Scientist: The target is a DUF3077 domain-containing protein from Paracoccus, possibly just one domain of it: MSYPFHPENIIKTDQPEEWAGSCSYLVGSLVRTAQLALENTGSGACTDEERISAAASTLEIAQALLGIVIDGTEALQAKAGAGLYRRDEE

The starting design is a 70-residue minibinder: MEEWDEEDKELIELIIPITGGITAPIKQDIKALASEDPEERKQAEEDLKEAIKAVVELLLEIFRAFRRKR

Backbone model:
């Protein structure tokens, strides 16, 4: 699974400063889902290998969304004049 | 009222370091989940419960507070 992520295809906004908030909720949901899957031993719903593989794949998606969180935060910093975009005020 | 004050700028500046702190443990846990070593897999499951959950929830709290201010 190595499809490129394009924010407009996943997040229903093309305003980069909104990406960080929207994707952070998705990341939280994905991480909690992976945690619950790893805790679900002995349920019989799938093999241990299937459970572990699904959790790992879920975490890979969360990693991709964290990249979008970073990009959206850079746009937010630029809009707010924060971080690398700070101007010296004397 | 829509201007960004010093507290807003400081909050925005915390997001990237916190996100970076999440990324490295998640990458390690993904590798450990694919390990042939059962102890590495078990350790990765424990790490996910404790460390990553807490950091991700902190990041979400920062964004919730920021959105509510807006």
């Amino acid at each position: 699974m190595s499809y490129p992520f394009h924010p407009e295809n996943i997040i229903k906004t093309d305003q980069p400063e909104e990406w960080a908030g929207s994707c952070s909720y998705l990341v939280g949901s994905l991480v909690r889902t992976a945690q619950l899957a790893l805790e679900n031993t002995g349920s019989g719903a799938c093999t241990d290998e299937e459970r572990i593989s699904a959790a790992a794949s879920t975490l890979e998606i969360a990693q991709a969304l964290l990249g979008i969180v970073i990009d959206g935060t850079e746009a937010l910093q630029a809009k707010a004049g924060a971080g690398l975009y700070r101007r010296d005020e004397e | 009222m829509e201007e960004w004050d010093e507290e807003d700028k400081e909050l925005i500046e915390l997001i990237i370091p916190i996100t970076g702190g999440i990324t490295a443990p998640i990458k390690q846990d993904i590798k450990a989940l694919a390990s042939e070593d059962p102890e590495e897999r078990k350790q990765a499951e424990e790490d996910l419960k404790e460390a990553i959950k807490a950091v991700v929830e902190l990041l979400l709290e920062i964004f919730r507070a920021f959105r509510r201010k807006r």

Where do they meet?

Colleague: The binder's two helices lie along a mostly helical surface of the target. Helix 1 runs past the target's L59, L66, I70, T73 and L76, and its early residues meet a target loop containing G81, A82, G83 and R86. Helix 2 faces the target's stretch from A20 to E39. All structures and binding effects here are computed, not measured.

Scientist: What does A32→G + D37→S do to the starting binder?

Colleague: Predicted binding is reduced, and no reliable pose emerges. Neither A32 in helix 1 nor D37 in the following loop has a steady target contact, so the interface offers no explanation. Glycine may destabilize the helix.

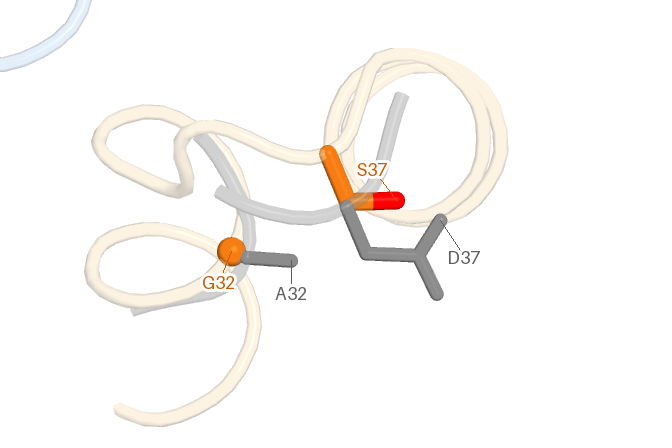
A32→G + D37→S, with no target residue near enough to draw; close-ups show old side chains in gray, new ones in orange and target residues in blue. Dashes in these pictures mark polar contacts in a single prediction; the text follows the consensus of the predictions, so the two can differ.

Scientist: And I26→V + L60→M, one swap in each helix?

Colleague: Predicted binding is greatly reduced, with no dependable placement of the binder. Its I26 originally grazes the target's L59, Q63 and L66, while its L60 rests against the target's S24 and Y25. A shorter valine or a more flexible methionine could loosen the fit.

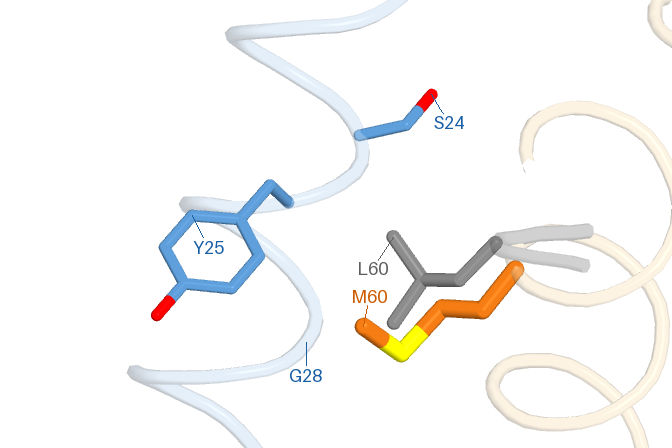
L60→M beside the target's S24, Y25 and G28.

Scientist: How does I12→V + E13→V fare, early in helix 1?

Colleague: Predicted binding is sharply reduced, and the pose becomes uncertain. I12 normally nestles against the target's L76, Q77 and A82. E13 forms a salt bridge with the target's R86 and a hydrogen bond to its G83 backbone. A valine side chain can make neither bond, which is a likely cost.

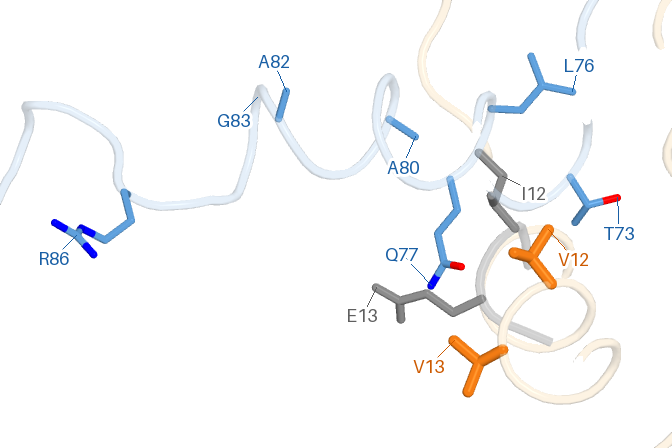
I12→V + E13→V near the target's L76, Q77, A82, G83 and R86.

Scientist: What about L59→M + F63→H in helix 2?

Colleague: Predicted binding is improved, making this the running best. The binder's L59 has no steady partner, whereas methionine reaches the target's S24, V27, G28 and L66. Histidine trades phenylalanine's contacts with the target's A20, G21, S24 and V69 for one with Y25. Other contacts shift too, with the binder's V55 and I62 meeting the target's V31 and A20. Methionine's long, unbranched chain plausibly fills spare room, though the swaps' effects cannot be separated.

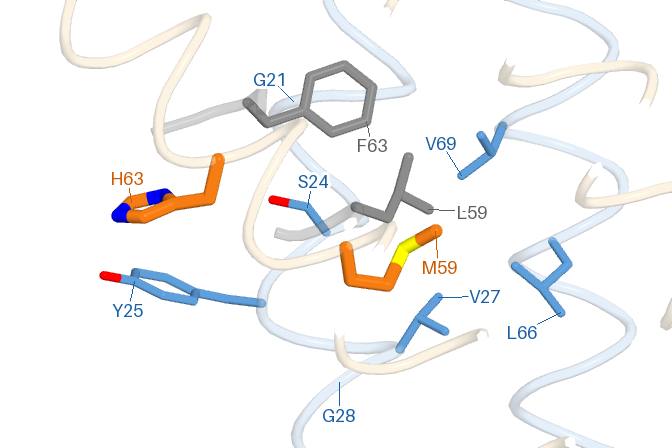
L59→M + F63→H among the target's G21, S24, Y25, V27, G28 and L66.

Scientist: On that background, what comes of G20→R + T23→I in helix 1?

Colleague: The pair improves predicted binding and joins the running best. Arginine leans on the target's I70, where glycine had no lasting contact. Isoleucine keeps the backbone hydrogen bond between position 23 and the target's Q63 and adds packing against the target's L66. Covering more hydrophobic surface may help, as may replacing a glycine within a helix.

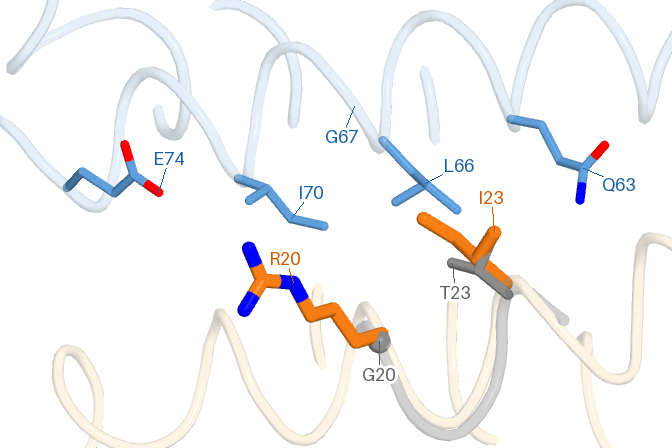
G20→R + T23→I near the target's Q63, L66 and I70.

Scientist: Next is L48→N + F66→L, both in helix 2.

Colleague: Predicted binding is reduced by a wide margin. L48 touches the target's L38 and L59, but polar asparagine holds only L38. F66 spans the target's E18, A20, G21 and L76, and the smaller leucine lets go of E18. Both swaps thin the nonpolar packing, which probably outweighs the hydrogen bonds the binder's H63 gains.

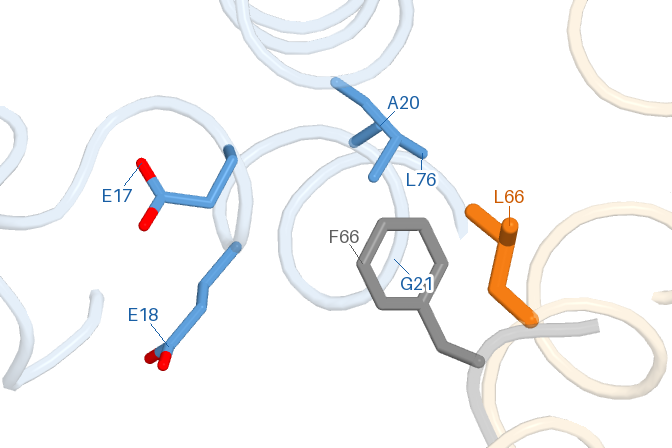
F66→L near the target's E18, A20, G21 and L76.

Scientist: What happens with K9→Y + E13→I in helix 1?

Colleague: There is a large reduction in predicted binding. K9 lies along the target's G81, A82 and R86, while tyrosine meets only A80. Isoleucine gives up E13's bonds to the target loop and just brushes the target's Q77. The binder's E6 also loses its salt bridge to R86, so the hold on that loop seems to come apart.

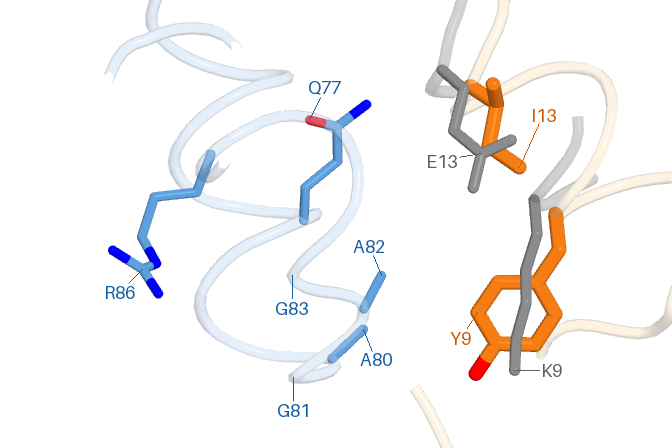
K9→Y + E13→I by the target's Q77, A80, A82, G83 and R86.

Scientist: Further along that helix, how about I16→T + T19→S?

Colleague: Predicted binding is strongly reduced, leaving no trustworthy pose. In the running best, I16 covers the target's I70, T73 and E74, and T19 sits against its L66 and I70. Both replacements are smaller and more polar, so they probably cover this largely hydrophobic strip poorly.

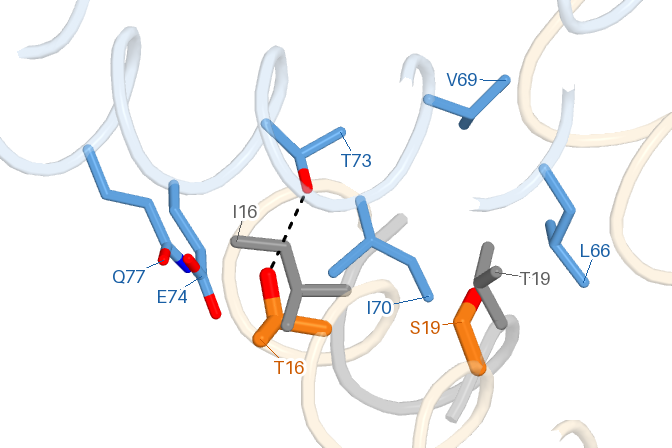
I16→T + T19→S facing the target's L66, I70, T73 and E74.

Scientist: And M1→S + E3→G, at the binder's N-terminus?

Colleague: Here predicted binding is improved, and both swaps carry forward. M1 has no steady contact, but S1 makes a backbone-to-backbone hydrogen bond with the target's A80. Position 3 stays unengaged. Since that bond needs no particular side chain, the pair may simply let the tail settle against the target.

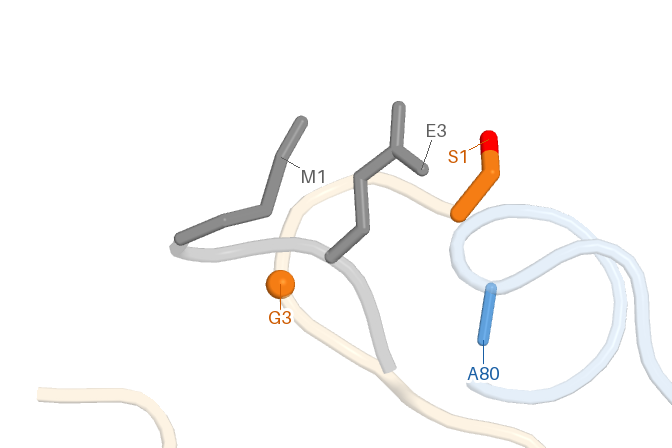
M1→S + E3→G near the target's A80, with the old binder laid onto the new pose.

Scientist: What is the result of T19→I + L60→M?

Colleague: Predicted binding is heavily reduced, and the binder finds no clear pose. Isoleucine may be too bulky for T19's place against the target's L66 and I70. The binder's L60 has no steady contact by now, yet L60→M also appeared in an earlier design with a large drop, so it remains a suspect.

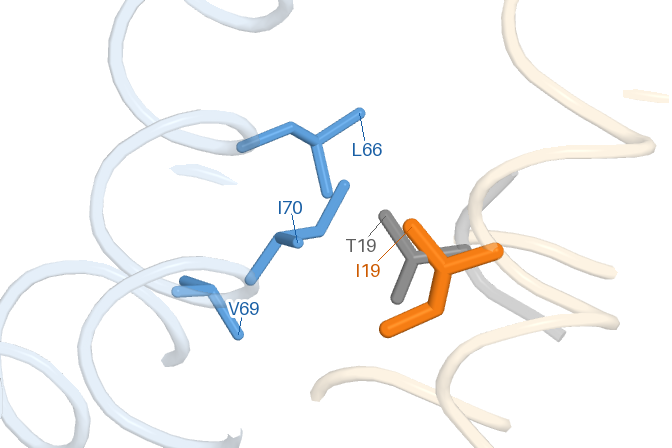
T19→I against the target's L66, V69 and I70.

Scientist: How does the binder take I12→L + I52→L, one in each helix?

Colleague: Predicted binding is reduced. L12 keeps the target's L76 and Q77, gaining a backbone hydrogen bond to Q77, but loses A82. L52 retains the target's V31, Q35 and L59 and adds A34. Elsewhere, the binder's I23 and I26 lose their contacts with the target's Q63. The different branching may nudge the helices out of position.

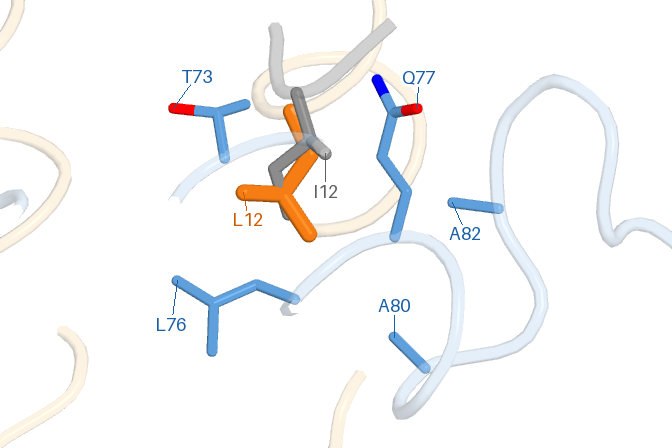
I12→L near the target's L76, Q77 and A82.

Scientist: What if the pair is E2→L + I52→L?

Colleague: That also reduces predicted binding. In the binder's tail, position 2 only skims the target's K79 with either side chain. L52 again adds the target's A34, while the binder's F66 loses the target's E18. The contacts give no clear cause, but the shared swap casts suspicion on I52→L.

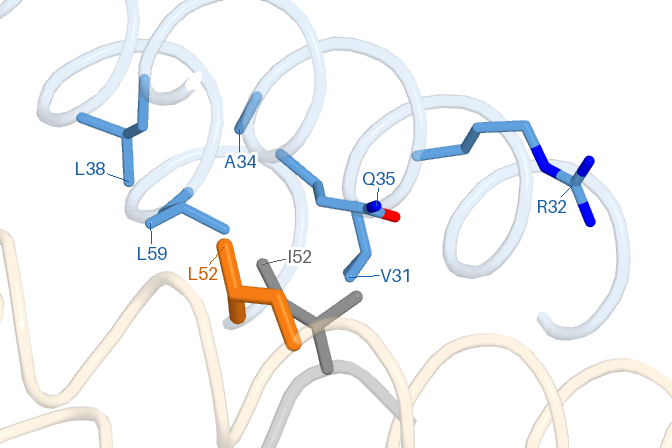
I52→L among the target's V31, A34, Q35 and L59.

Scientist: And L33→I + L48→Q, nearer the turn between the helices?

Colleague: Predicted binding is much reduced, with no convincing pose. The binder's L33 fits against the target's L38, I52 and A56, and its L48 against the target's L38 and L59. Glutamine, like asparagine earlier, puts a polar amide into this greasy patch, a likely penalty. Isoleucine's shape may contribute too.

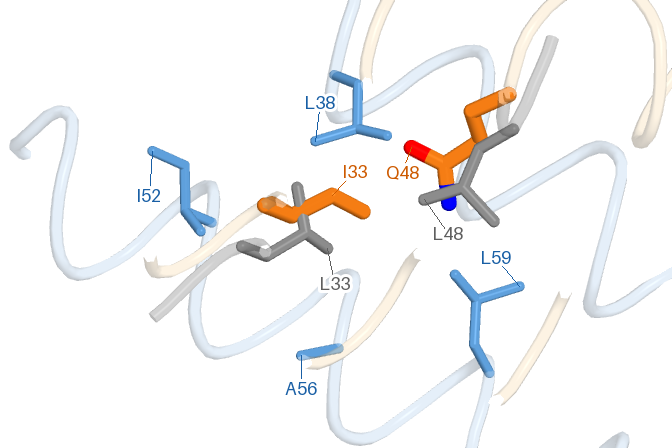
L33→I + L48→Q near the target's L38, I52, A56 and L59.

Scientist: Where does E13→P + F66→H lead?

Colleague: To steeply reduced predicted binding. Proline loses E13's bonds to the target's G83 and R86, barely reaches Q77, and tends to disrupt helices. Histidine keeps only the target's G21 from F66's broad footprint. The binder's W4, E6 and K9 shed contacts as well, so both helices seem to lose their footing.

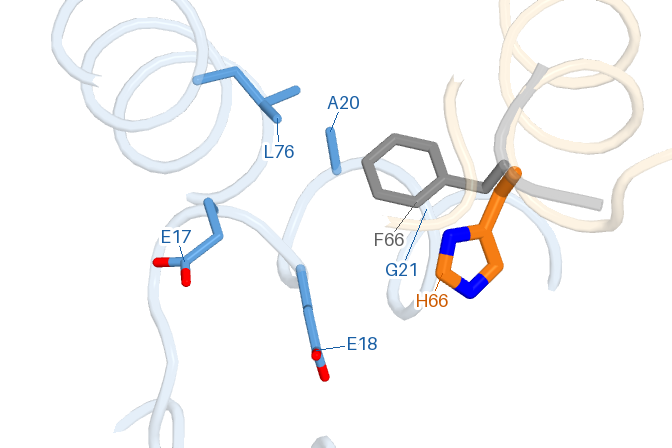
F66→H near the target's E18, A20, G21 and L76.

Scientist: What about I16→L + I52→L?

Colleague: Predicted binding is greatly reduced. Locally little changes: L16 keeps the target's I70 and T73 and adds E74, and L52 keeps the same partners. Farther off, the binder's W4, E6 and K9 lose the target's A80, R86 and G81, respectively. Leucine at 16 might shift helix 1, but the local contacts do not explain the drop.

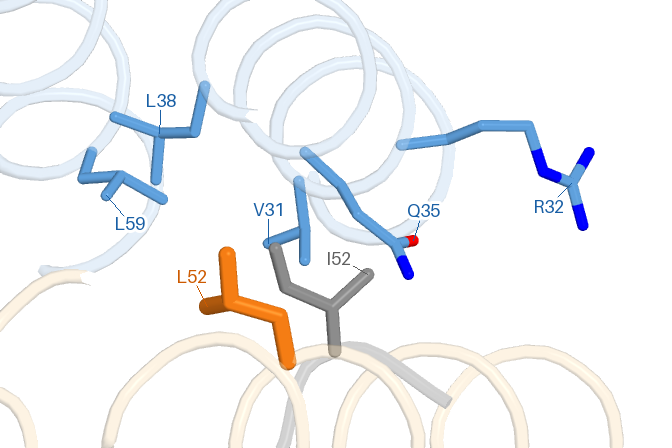
I52→L near the target's V31, Q35 and L59.

Scientist: How does E13→D + K49→R compare?

Colleague: Predicted binding is essentially unchanged, so the running best stands. Aspartate loses some packing but keeps the bonds to the target's G83 and R86. In helix 2, K49 hardly touches the target's Q35 and E39, whereas arginine forms a salt bridge with E39. The swaps may offset each other, but set beside valine, isoleucine and proline, aspartate suggests that the acidic group matters at 13.

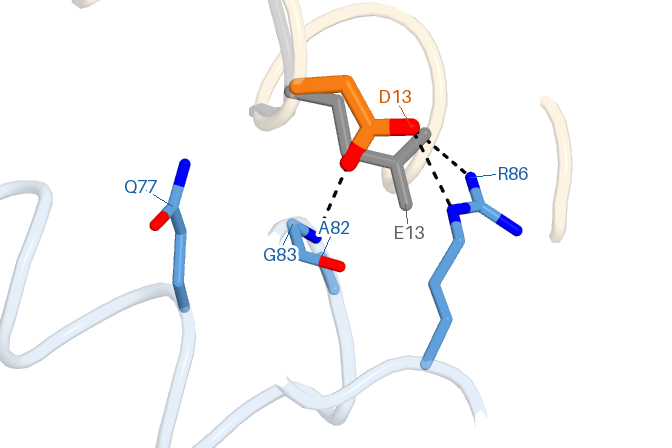
E13→D beside the target's A82, G83 and R86.

Scientist: What do I12→S + T19→I give together?

Colleague: Predicted binding is severely reduced, and the pose is unresolved. Small, polar serine is unlikely to replace I12's packing on the target's L76, Q77 and A82. Isoleucine at 19 may again crowd the target's L66 and I70.

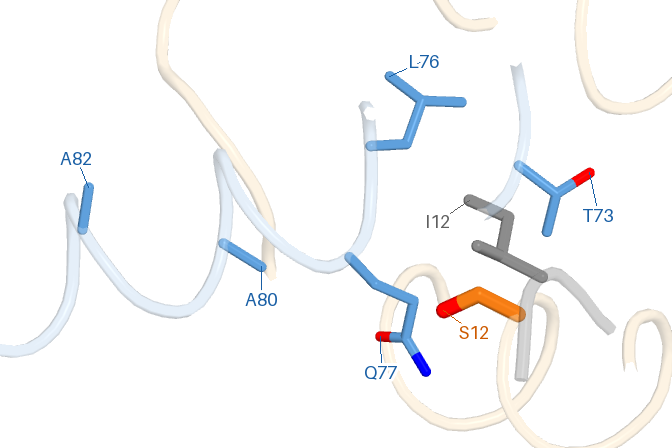
I12→S near the target's L76, Q77 and A82.

Scientist: And E2→Q + K9→F?

Colleague: The reduction in predicted binding is large. Position 2 exchanges a faint touch on the target's K79 for one on L76. Phenylalanine leaves K9's partners, the target's G81, A82 and R86, for A80 and L84. As with tyrosine, the salt bridge from the binder's E6 to R86 disappears, suggesting that a ring suits this loop less well than lysine's slender chain.

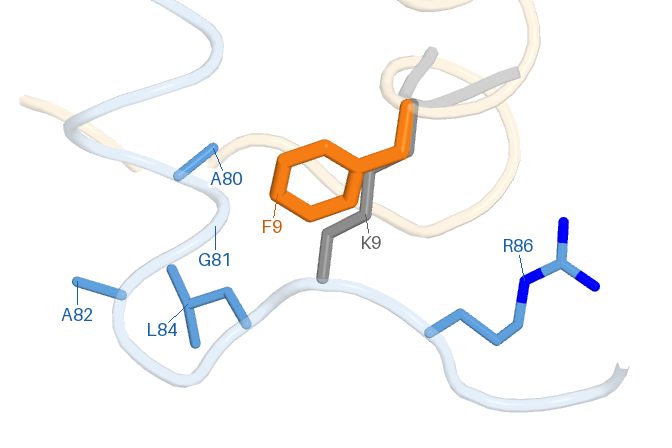
K9→F near the target's A80, G81, A82, L84 and R86.

Scientist: Which design is best overall?

Colleague: The one carrying M1→S + E3→G + G20→R + T23→I + L59→M + F63→H. Its predicted binding is greatly improved over the start, and its interface is modelled with confidence: SEGWDEEDKELIELIIPITRGIIAPIKQDIKALASEDPEERKQAEEDLKEAIKAVVELMLEIHRAFRRKR

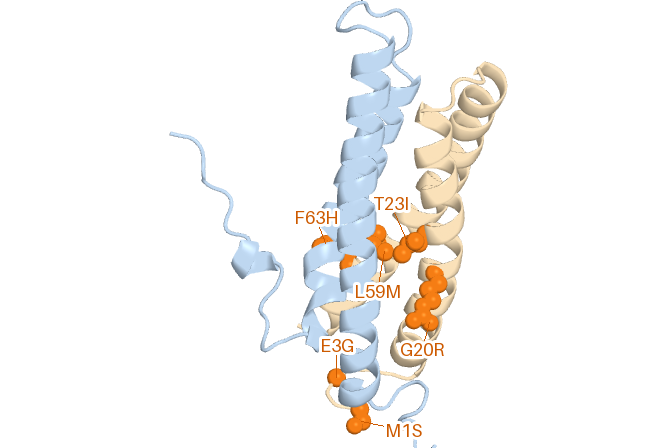
The whole final complex, with the target pale blue, the binder pale orange and side chains that differ from the start as orange spheres.

Scientist: So what does this target want from a binder?

Colleague: The predictions favor a polar grip on the target loop and closely fitted hydrophobic packing along its helices, though paired swaps leave individual roles uncertain. For the loop, that means an acidic residue at binder position 13 to engage G83 and R86, supported by the binder's E6 and K9, with the tail's backbone meeting the target's A80.

Along helix 1, they favor isoleucine at 12, 16 and 23, with compact threonine at 19, against the target's strip from L66 to L76. The binder's L33 and L48 cover the patch around the target's L38. Further along helix 2, they favor isoleucine at 52 by the target's V31, methionine at 59 reaching its V27 and L66, and phenylalanine at 66 across its A20, G21 and L76.

They argue against aromatic rings at binder position 9, losing the acid at 13, polar residues at 48, and smaller side chains at 12, 16 or 66. Even exchanging isoleucine for leucine deserves caution, since shape appears to matter here alongside hydrophobicity.